Editing a minibinder against Immunity protein 8

The target was Immunity protein 8 from Paenibacillaceae, possibly a single domain of it: MLVIKALTKIFEDWGDDIDDFYITYHVDISPKEINGASDLFSFELISPRRLERMVGQGDIIIGRGHIITGDFNEKKLEETLRHIINKCSDGDINKANHNLSKYFRWEMDE

The starting minibinder was: MKELKKALRRAFNGGIRAYARTMNAIIDEVGKESPRAQKRLQKAHNETILRATEAFREFMESL

Modelled complex:
């Protein structure tokens, strides 16, 4: 069973309003019984208002590695991450990490 | 070379996480006394992350 070992905000940019944010996270994921070693993934948490402004300025966002949410709620984010991670779980850790890389950017996927 | 680049990326990301954890804790404590100072510190932290990440990317490309 895969679990979140750590969730770390790396970059946190807020506009003037609470519905205008762009935050980069690192998430450490490993099987529950494994200690001291984990796989690193990253993603962005972005508000619809920030997304609209970015694409309106000509940015193209492919979508992978982005979670879009109207309000910043770290509790709800963690619940969503656990749900995604559970769906990606596999008895083969390499397959599980490959599944996770469909949602998040995997450090080893370079 | 491919294995060296993976090792360097892992080391850099580890350092970034450690730095960010420390700065997040400091930013939170500062915010208890002064939201204005908290915003300034958050901005400075963000600038540091961006500059460090760009410098690392340039180094990796030079390999």
């Amino acid at each position: 069973m895969l679990v979140i070992k750590a969730l770390t905000k790396i970059f946190e940019d807020w506009g003037d309003d609470i519905d205008d944010f762009y935050i980069t996270y690192h998430v450490d994921i490993s099987p529950k019984e494994i200690n001291g070693a984990s796989d690193l993934f990253s993603f962005e948490l972005i508000s619809p208002r920030r997304l609209e402004r970015m694409v309106g300025q000509g940015d193209i966002i492919i979508g992978r590695g982005h979670i879009i949410t109207g309000d910043f709620n770290e509790k709800k984010l963690e619940e969503t991450l656990r749900h995604i991670i559970n769906k990606c779980s596999d008895g083969d850790i390499n397959k599980a990490n490959h599944n996770l890389s469909k949602y998040f950017r995997w450090e080893m996927d370079e | 070379m491919k294995e060296l680049k993976k090792a360097l990326r892992r080391a850099f990301n580890g350092g970034i996480r450690a730095y960010a954890r420390t700065m997040n804790a400091i930013i939170d404590e500062v915010g208890k006394e002064s939201p204005r100072a908290q915003k300034r510190l958050q901005k400075a932290h963000n600038e540091t992350i961006l500059r460090a990440t760009e410098a690392f990317r340039e180094f990796m490309e030079s390999l």

All structures and outcomes here were predicted by computation, and none was measured in an experiment.

Round 1. The starting design, the first incumbent, received R9K, R17I and N46R. On binder helix 1, R9 had rested against target E107 and E110, while R17 had lain on target H26 and L40 and formed a salt bridge with D28. On helix 2, N46 had touched target F11 and hydrogen-bonded to the E12 backbone. Predicted affinity fell far below the incumbent's. No reliable pose emerged, so the damage could not be traced to one edit.

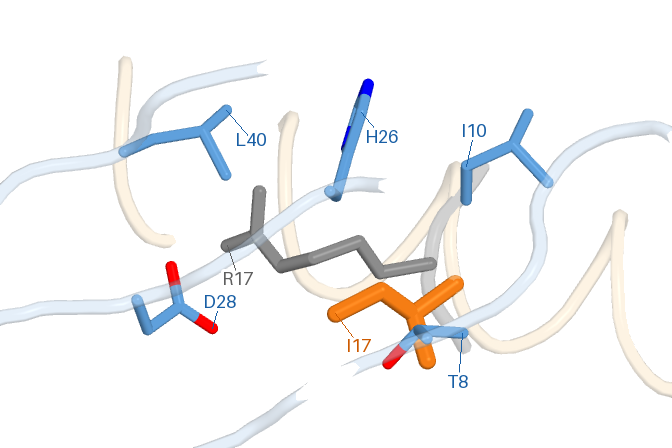
R17I near target H26, D28 and L40, with the old side chain gray, the new one orange and target residues blue. Dashes in these pictures mark polar contacts in a single prediction; only those that persist from model to model count as bonds in the text.

Round 2. R17I was paired with R10M and L50V. Binder R10 had only grazed target S38, E107 and M108, and L50 had leaned on target F11. With these edits applied, predicted binding was reduced. M10 met target M108, V50 kept F11, and I17 touched T8, H26 and L40. Isoleucine cannot pair with an acid, however, and binder R21 also lost its salt bridge to target D28, while N13 lost its H26 contact and its hydrogen bond to E107. The added nonpolar contact apparently did not repay these losses.

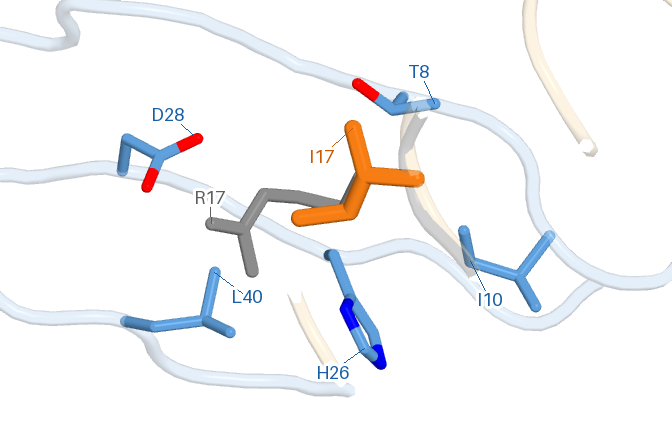
R17I among target T8, H26, D28 and L40.

Round 3. N24Y, H45G and I49F addressed a target strand: binder N24 and H45 had hydrogen-bonded to the backbone of target K9 and I10, respectively, and I49 had covered the I10 side chain. In this variant, the modeled interaction was greatly weakened. Y24 lay on target K9 and E12 and bonded to the E12 backbone, F49 reached I10 and F11, and G45 made no lasting contact. Binder R17 and R21 gained contact with target T8, but R21 left D28. Glycine was a plausible culprit, since it removed a hydrogen bond and tends to loosen helices.

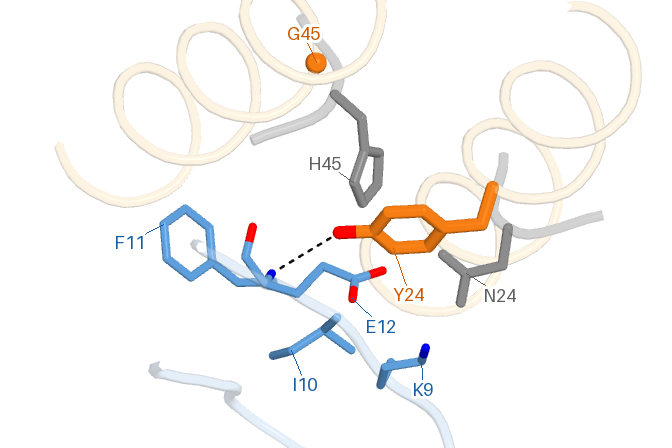
N24Y and H45G along target K9, I10, F11 and E12.

Round 4. K6H, R10Y and I49L changed the binder lysine resting on target M108, the peripheral arginine beside it and the isoleucine over target I10. When they were modeled, the complex was severely destabilized. No trustworthy pose remained to explain why. Leucine is as hydrophobic as isoleucine but branches differently, which may have mattered.

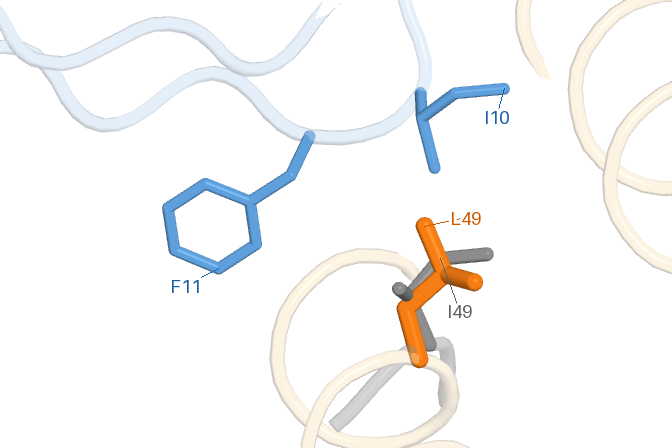
I49L beside target I10 and F11.

Round 5. The edits were R9K, N13F and L50E. Binder N13 had touched target H26 and L40 and hydrogen-bonded to E107; R9 had contacted E107 and E110, and L50 had contacted F11. Versus the incumbent, the variant was predicted to be about an equally good binder, and it was not adopted. F13 spread over target H26, L40 and E107, K9 met M108 and bonded to the D109 backbone, and E50 still touched F11. Aromatic packing may have offset the loss of N13's hydrogen bond and of the bridge from binder R21 to target D28.

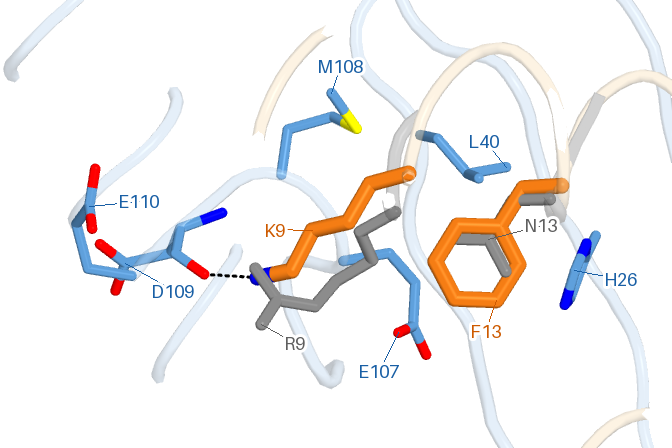
N13F and R9K near target H26, L40, E107, M108 and D109.

Round 6. R17H, Q42S and L50E replaced a binder arginine bridging to target D28, a glutamine skimming target E12 and the leucine on target F11. Applied together, they yielded a much looser binder in the prediction, with no dependable pose. L50E had been tolerated in round 5, which cast more suspicion on the other edits. Histidine is shorter than arginine and mostly uncharged, so it was probably a poor partner for D28.

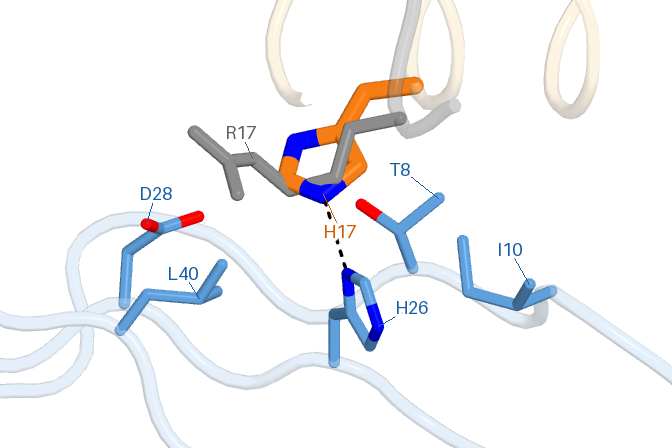
R17H facing target H26, D28 and L40.

Round 7. R10N, R17M and R21E removed the binder's peripheral R10 and both arginines that had paired with target D28. Computed affinity declined steeply from the incumbent's. N10 had no stable partner, M17 touched target A6, H26 and L40, and E21 hydrogen-bonded to T8. Binder N13 lost its bond to target E107. Leaving D28 unpaired and placing another acid nearby was a likely cost.

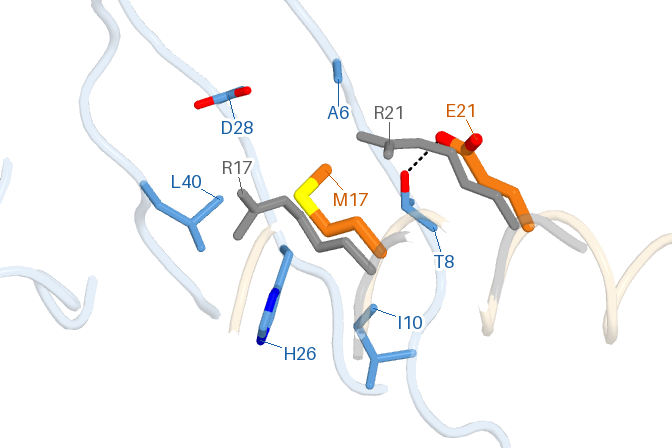
R17M and R21E near target A6, T8, H26, D28 and L40.

Round 8. R9Y, N24W and Q42Y put aromatic rings where the binder had touched target E107 and E110, the K9 backbone and, lightly, E12. With these applied, expected binding was sharply reduced. The variant could not be placed with confidence, so a poor fit of bulky rings against these polar groups remained a conjecture.

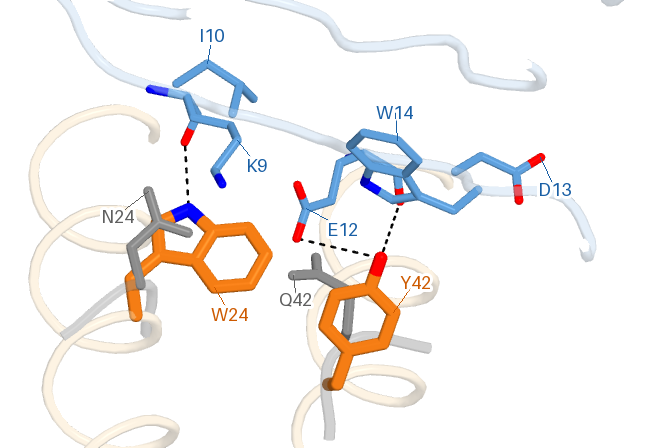
N24W and Q42Y near target K9, I10, E12 and D13.

Round 9. R17I, A20R and R21Q again replaced the binder's partners for target D28, along with the small alanine that had sat against target I10. In this variant, the predicted interaction was drastically weakened, and no credible pose was found. Besides the loss of D28's partners, a long, charged arginine may have crowded a hydrophobic spot where alanine had fitted.

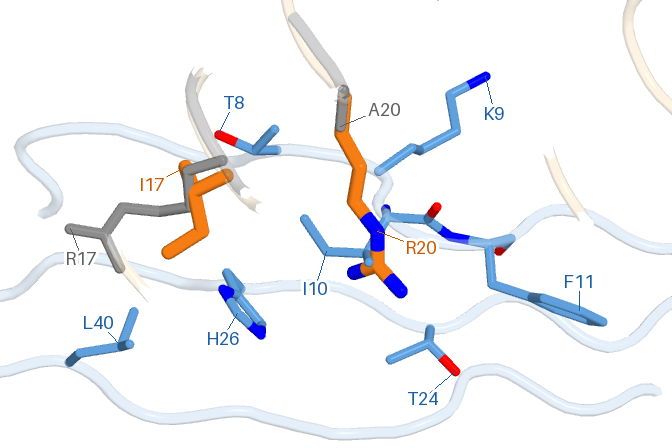
A20R and R17I laid onto the incumbent's pose, near target T8, I10, H26 and L40.

Round 10. K6M, R10Y and Q42Y altered the rim, where binder K6 had touched target M108, R10 had brushed the same region and Q42 had brushed target E12. When they were modeled, the complex was strongly destabilized, with no convincing pose. Such light original contacts did not explain so large a drop, though both tyrosine edits had already appeared in poor variants.

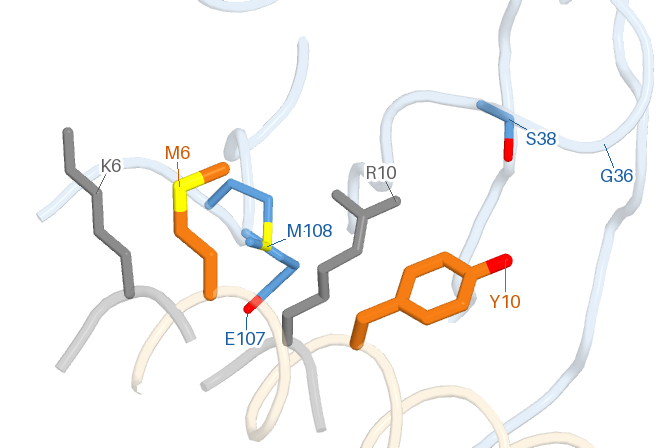
R10Y and K6M near target S38, E107 and M108.

Round 11. R10M was combined with I49M and L50K, which changed the helix 2 residues covering target I10 and F11. Versus the incumbent, this was predicted to be by far the weaker binder, and its pose was unresolved. Flexible methionine and lysine may have covered those hydrophobic side chains less snugly than the branched originals.

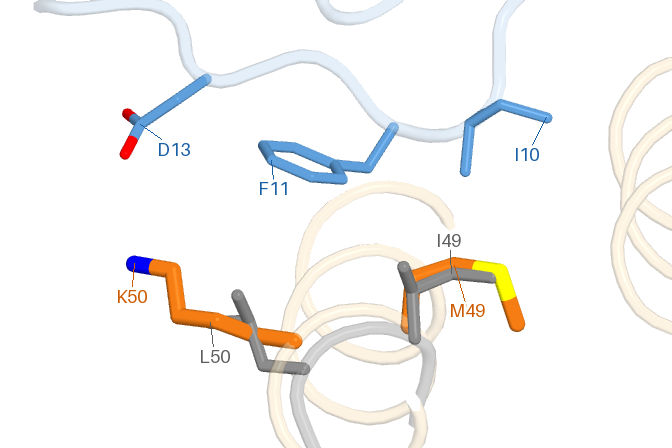
I49M and L50K beside target I10, F11 and D13.

Round 12. The edits were K6H, E29A and E47R. Binder K6 had rested on target M108, whereas E29 on helix 1 and E47 on helix 2 had no persistent target contact. Together they yielded a tighter predicted binder, which became the incumbent with all three edits. H6 still touched M108, and A29 and R47 stayed clear of the target, so these contacts did not explain the gain. Removing two acids made the binder more positive, which may have suited this acidic target, and alanine favors helices.

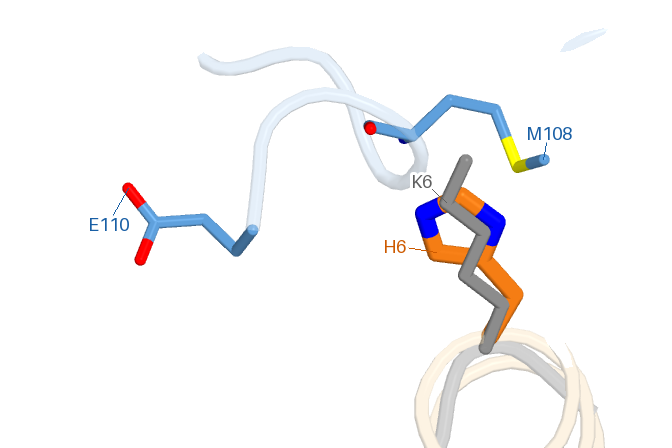
K6H beside target M108 and E110.

Round 13. The new incumbent received R9K, R21L and L50V. In its model, binder R9 had touched target E107 and E110 and bonded to the E110 backbone, R21 had bonded to T8 and bridged to D28, and L50 had touched F11. Predicted affinity declined, and the edits were dropped. K9 kept target E107 and bonded to the D109 backbone, L21 merely leaned on T8, and V50 kept F11. Binder R10 gained a backbone hydrogen bond with target E107, but R17 slipped off H26 and L40. R9K had been tolerated in round 5, making the disruption around R17 and R21, or the smaller valine, likelier causes.

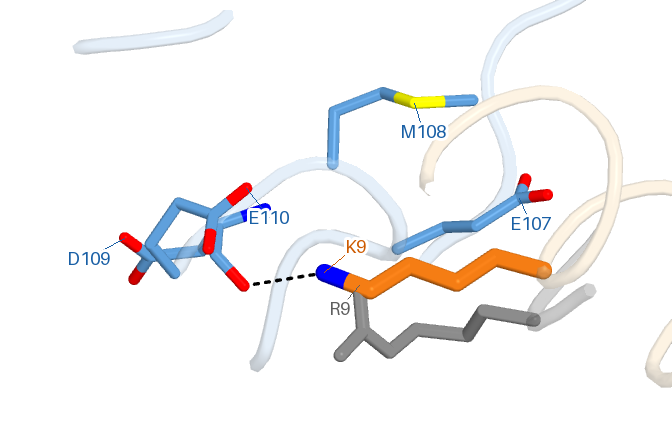
R9K near target E107, M108, D109 and E110.

Round 14. G14A and E33I on helix 1 and R57K on helix 2 changed binder residues that had no steady hold on the target. With these applied, predicted binding was enhanced, and all three passed into the incumbent. The new residues made no lasting target contact either, so the effect was presumably indirect. Alanine in place of glycine may have stiffened the helix next to binder N13, and E33I removed another acid, but neither edit was tested alone.

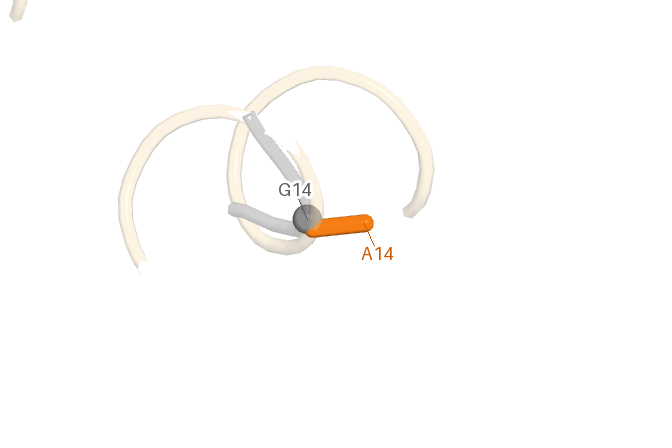
G14A, with no target residue close enough to be drawn.

Round 15. N24W, H45V and N46L replaced the binder residues that had hydrogen-bonded to the backbone of target K9, I10 and E12. In this variant, the computed interaction was greatly weakened, and no reliable pose survived. Valine and leucine side chains cannot form hydrogen bonds, and tryptophan is far bulkier than asparagine, so the strand's backbone probably lost its partners.

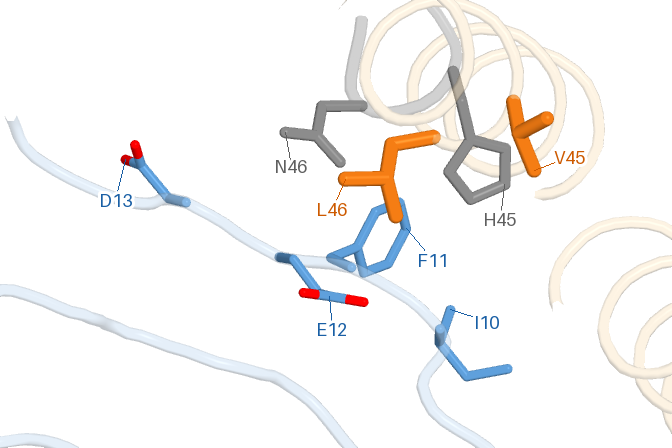
N46L and H45V along target I10, F11, E12 and D13.

Round 16. N24Y returned with K2E and S34D. Binder N24 had bonded to the target K9 backbone, while K2 on helix 1 and S34 in the loop had no regular contact. When these were modeled, the complex was essentially unaffected, and the incumbent stayed. E2 and D34 remained off the interface, and Y24 again lay on target K9 and E12 and bonded to the E12 backbone. Binder R17 gained target T8 and I49 gained F11, perhaps balancing R21's lost bridge to D28. This tolerance pointed to H45G or I49F as the trouble in round 3.

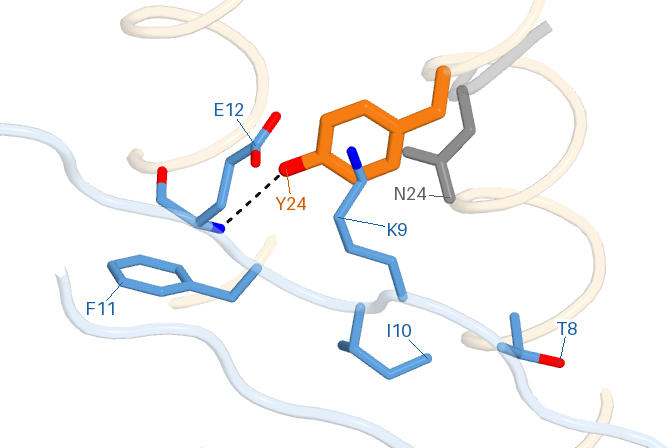
N24Y near target K9, I10, F11 and E12.

Round 17. R10H, Q42Y and N46K changed the binder's faint contacts with target E107, M108 and E12, plus the asparagine that had touched F11 and bonded to the E12 backbone. Versus the incumbent, the variant was predicted to be much the weaker binder. As with the earlier replacements of N46, no firm pose was obtained. Its short amide may have fitted the backbone particularly well, though other edits always accompanied its removal.

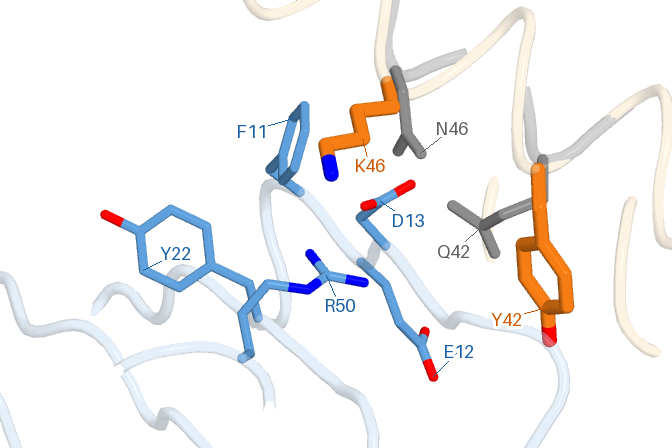
N46K and Q42Y laid onto the incumbent's pose, near target F11, E12 and D13.

Round 18. The edits were H6R, R17K and H45Y. Binder H6 had touched target M108, R17 had engaged H26, L40 and D28, and H45 had bonded to the I10 backbone. They yielded a looser predicted binder. R6 kept target M108, and Y45 kept the backbone bond while pressing on I10, but binder I49 lost I10. K17 preserved the D28 bridge yet left H26 and L40; binder N13 also lost H26, and R21 lost D28. Charge alone seemed insufficient at position 17, where arginine had supplied packing as well.

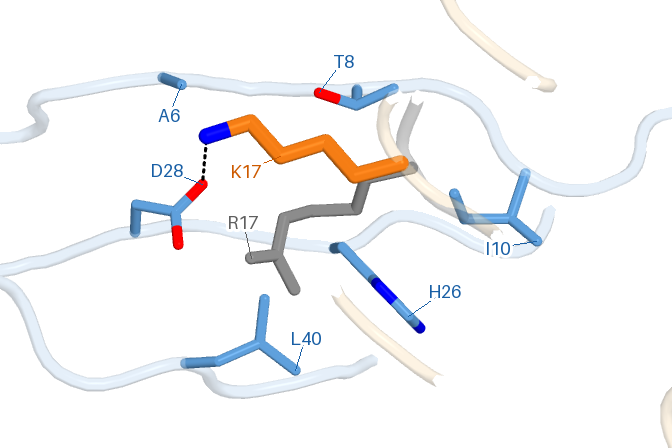
R17K near target H26, D28 and L40.

Round 19. N24E, H45M and I49V altered the binder's hydrogen bonds to the backbone of target K9 and I10 and its cover over the I10 side chain. Predicted affinity declined from the incumbent's. E24 formed a salt bridge with target K9 and M45 rested on I10, but both backbone bonds were gone, and the shorter V49 scarcely reached I10. The new side-chain contacts apparently did not make up for these losses.

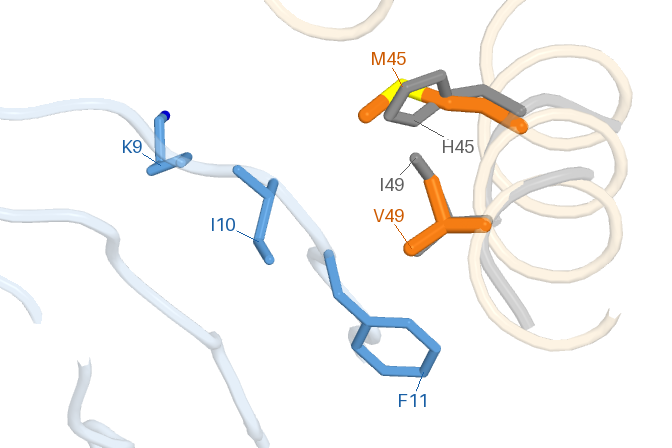
H45M and I49V beside target K9, I10 and F11.

The best design was the incumbent from round 14, carrying K6H, G14A, E29A, E33I, E47R and R57K. It was predicted to bind far better than the start, with a confidently modeled interface.

Its sequence was: MKELKHALRRAFNAGIRAYARTMNAIIDAVGKISPRAQKRLQKAHNRTILRATEAFKEFMESL

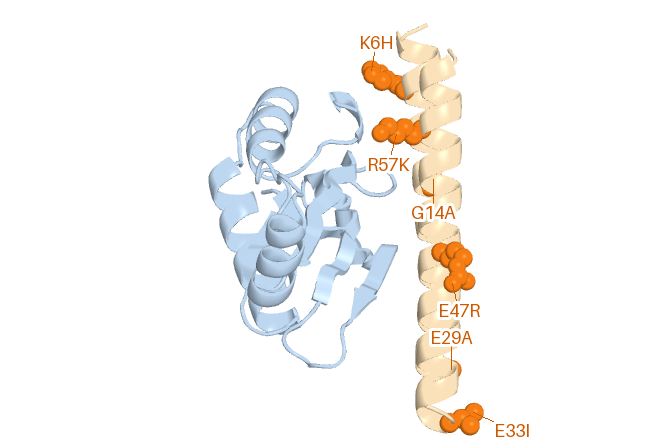
The final complex, with the target pale blue, the binder pale orange and side chains that differ from the start as orange spheres.

Because edits always came in groups, the preferences at single positions were inferences. Along the target's K9 to E12 strand, the predictions favored polar binder side chains able to bond to the backbone: N24, H45 and N46, with tyrosine tolerated at 24. They favored nonpolar cover for target I10 from binder I16, a small A20 and I49, and for target F11 from L50, although glutamate there was tolerated once.

On the neighboring surface, they favored arginine at binder position 17, which combined a salt bridge to target D28 with packing on H26 and L40. Binder R21 supported it at target T8 and D28, though its bridge was sometimes lost without a net cost. Binder N13 linked this patch to target E107, with phenylalanine tolerated, while H6 and R9 met the target's C-terminal end at E107, M108 and E110.

The predictions argued against stripping the positive charges facing target D28, giving up backbone hydrogen bonds for nonpolar contact, and reshaping binder I49. Variants altering binder R10 or Q42 also fared poorly, despite the faint contacts of those residues. What the predictions favored was keeping the contact residues nearly intact while editing away from the interface, where fewer acids and more helix-friendly residues accompanied the gains.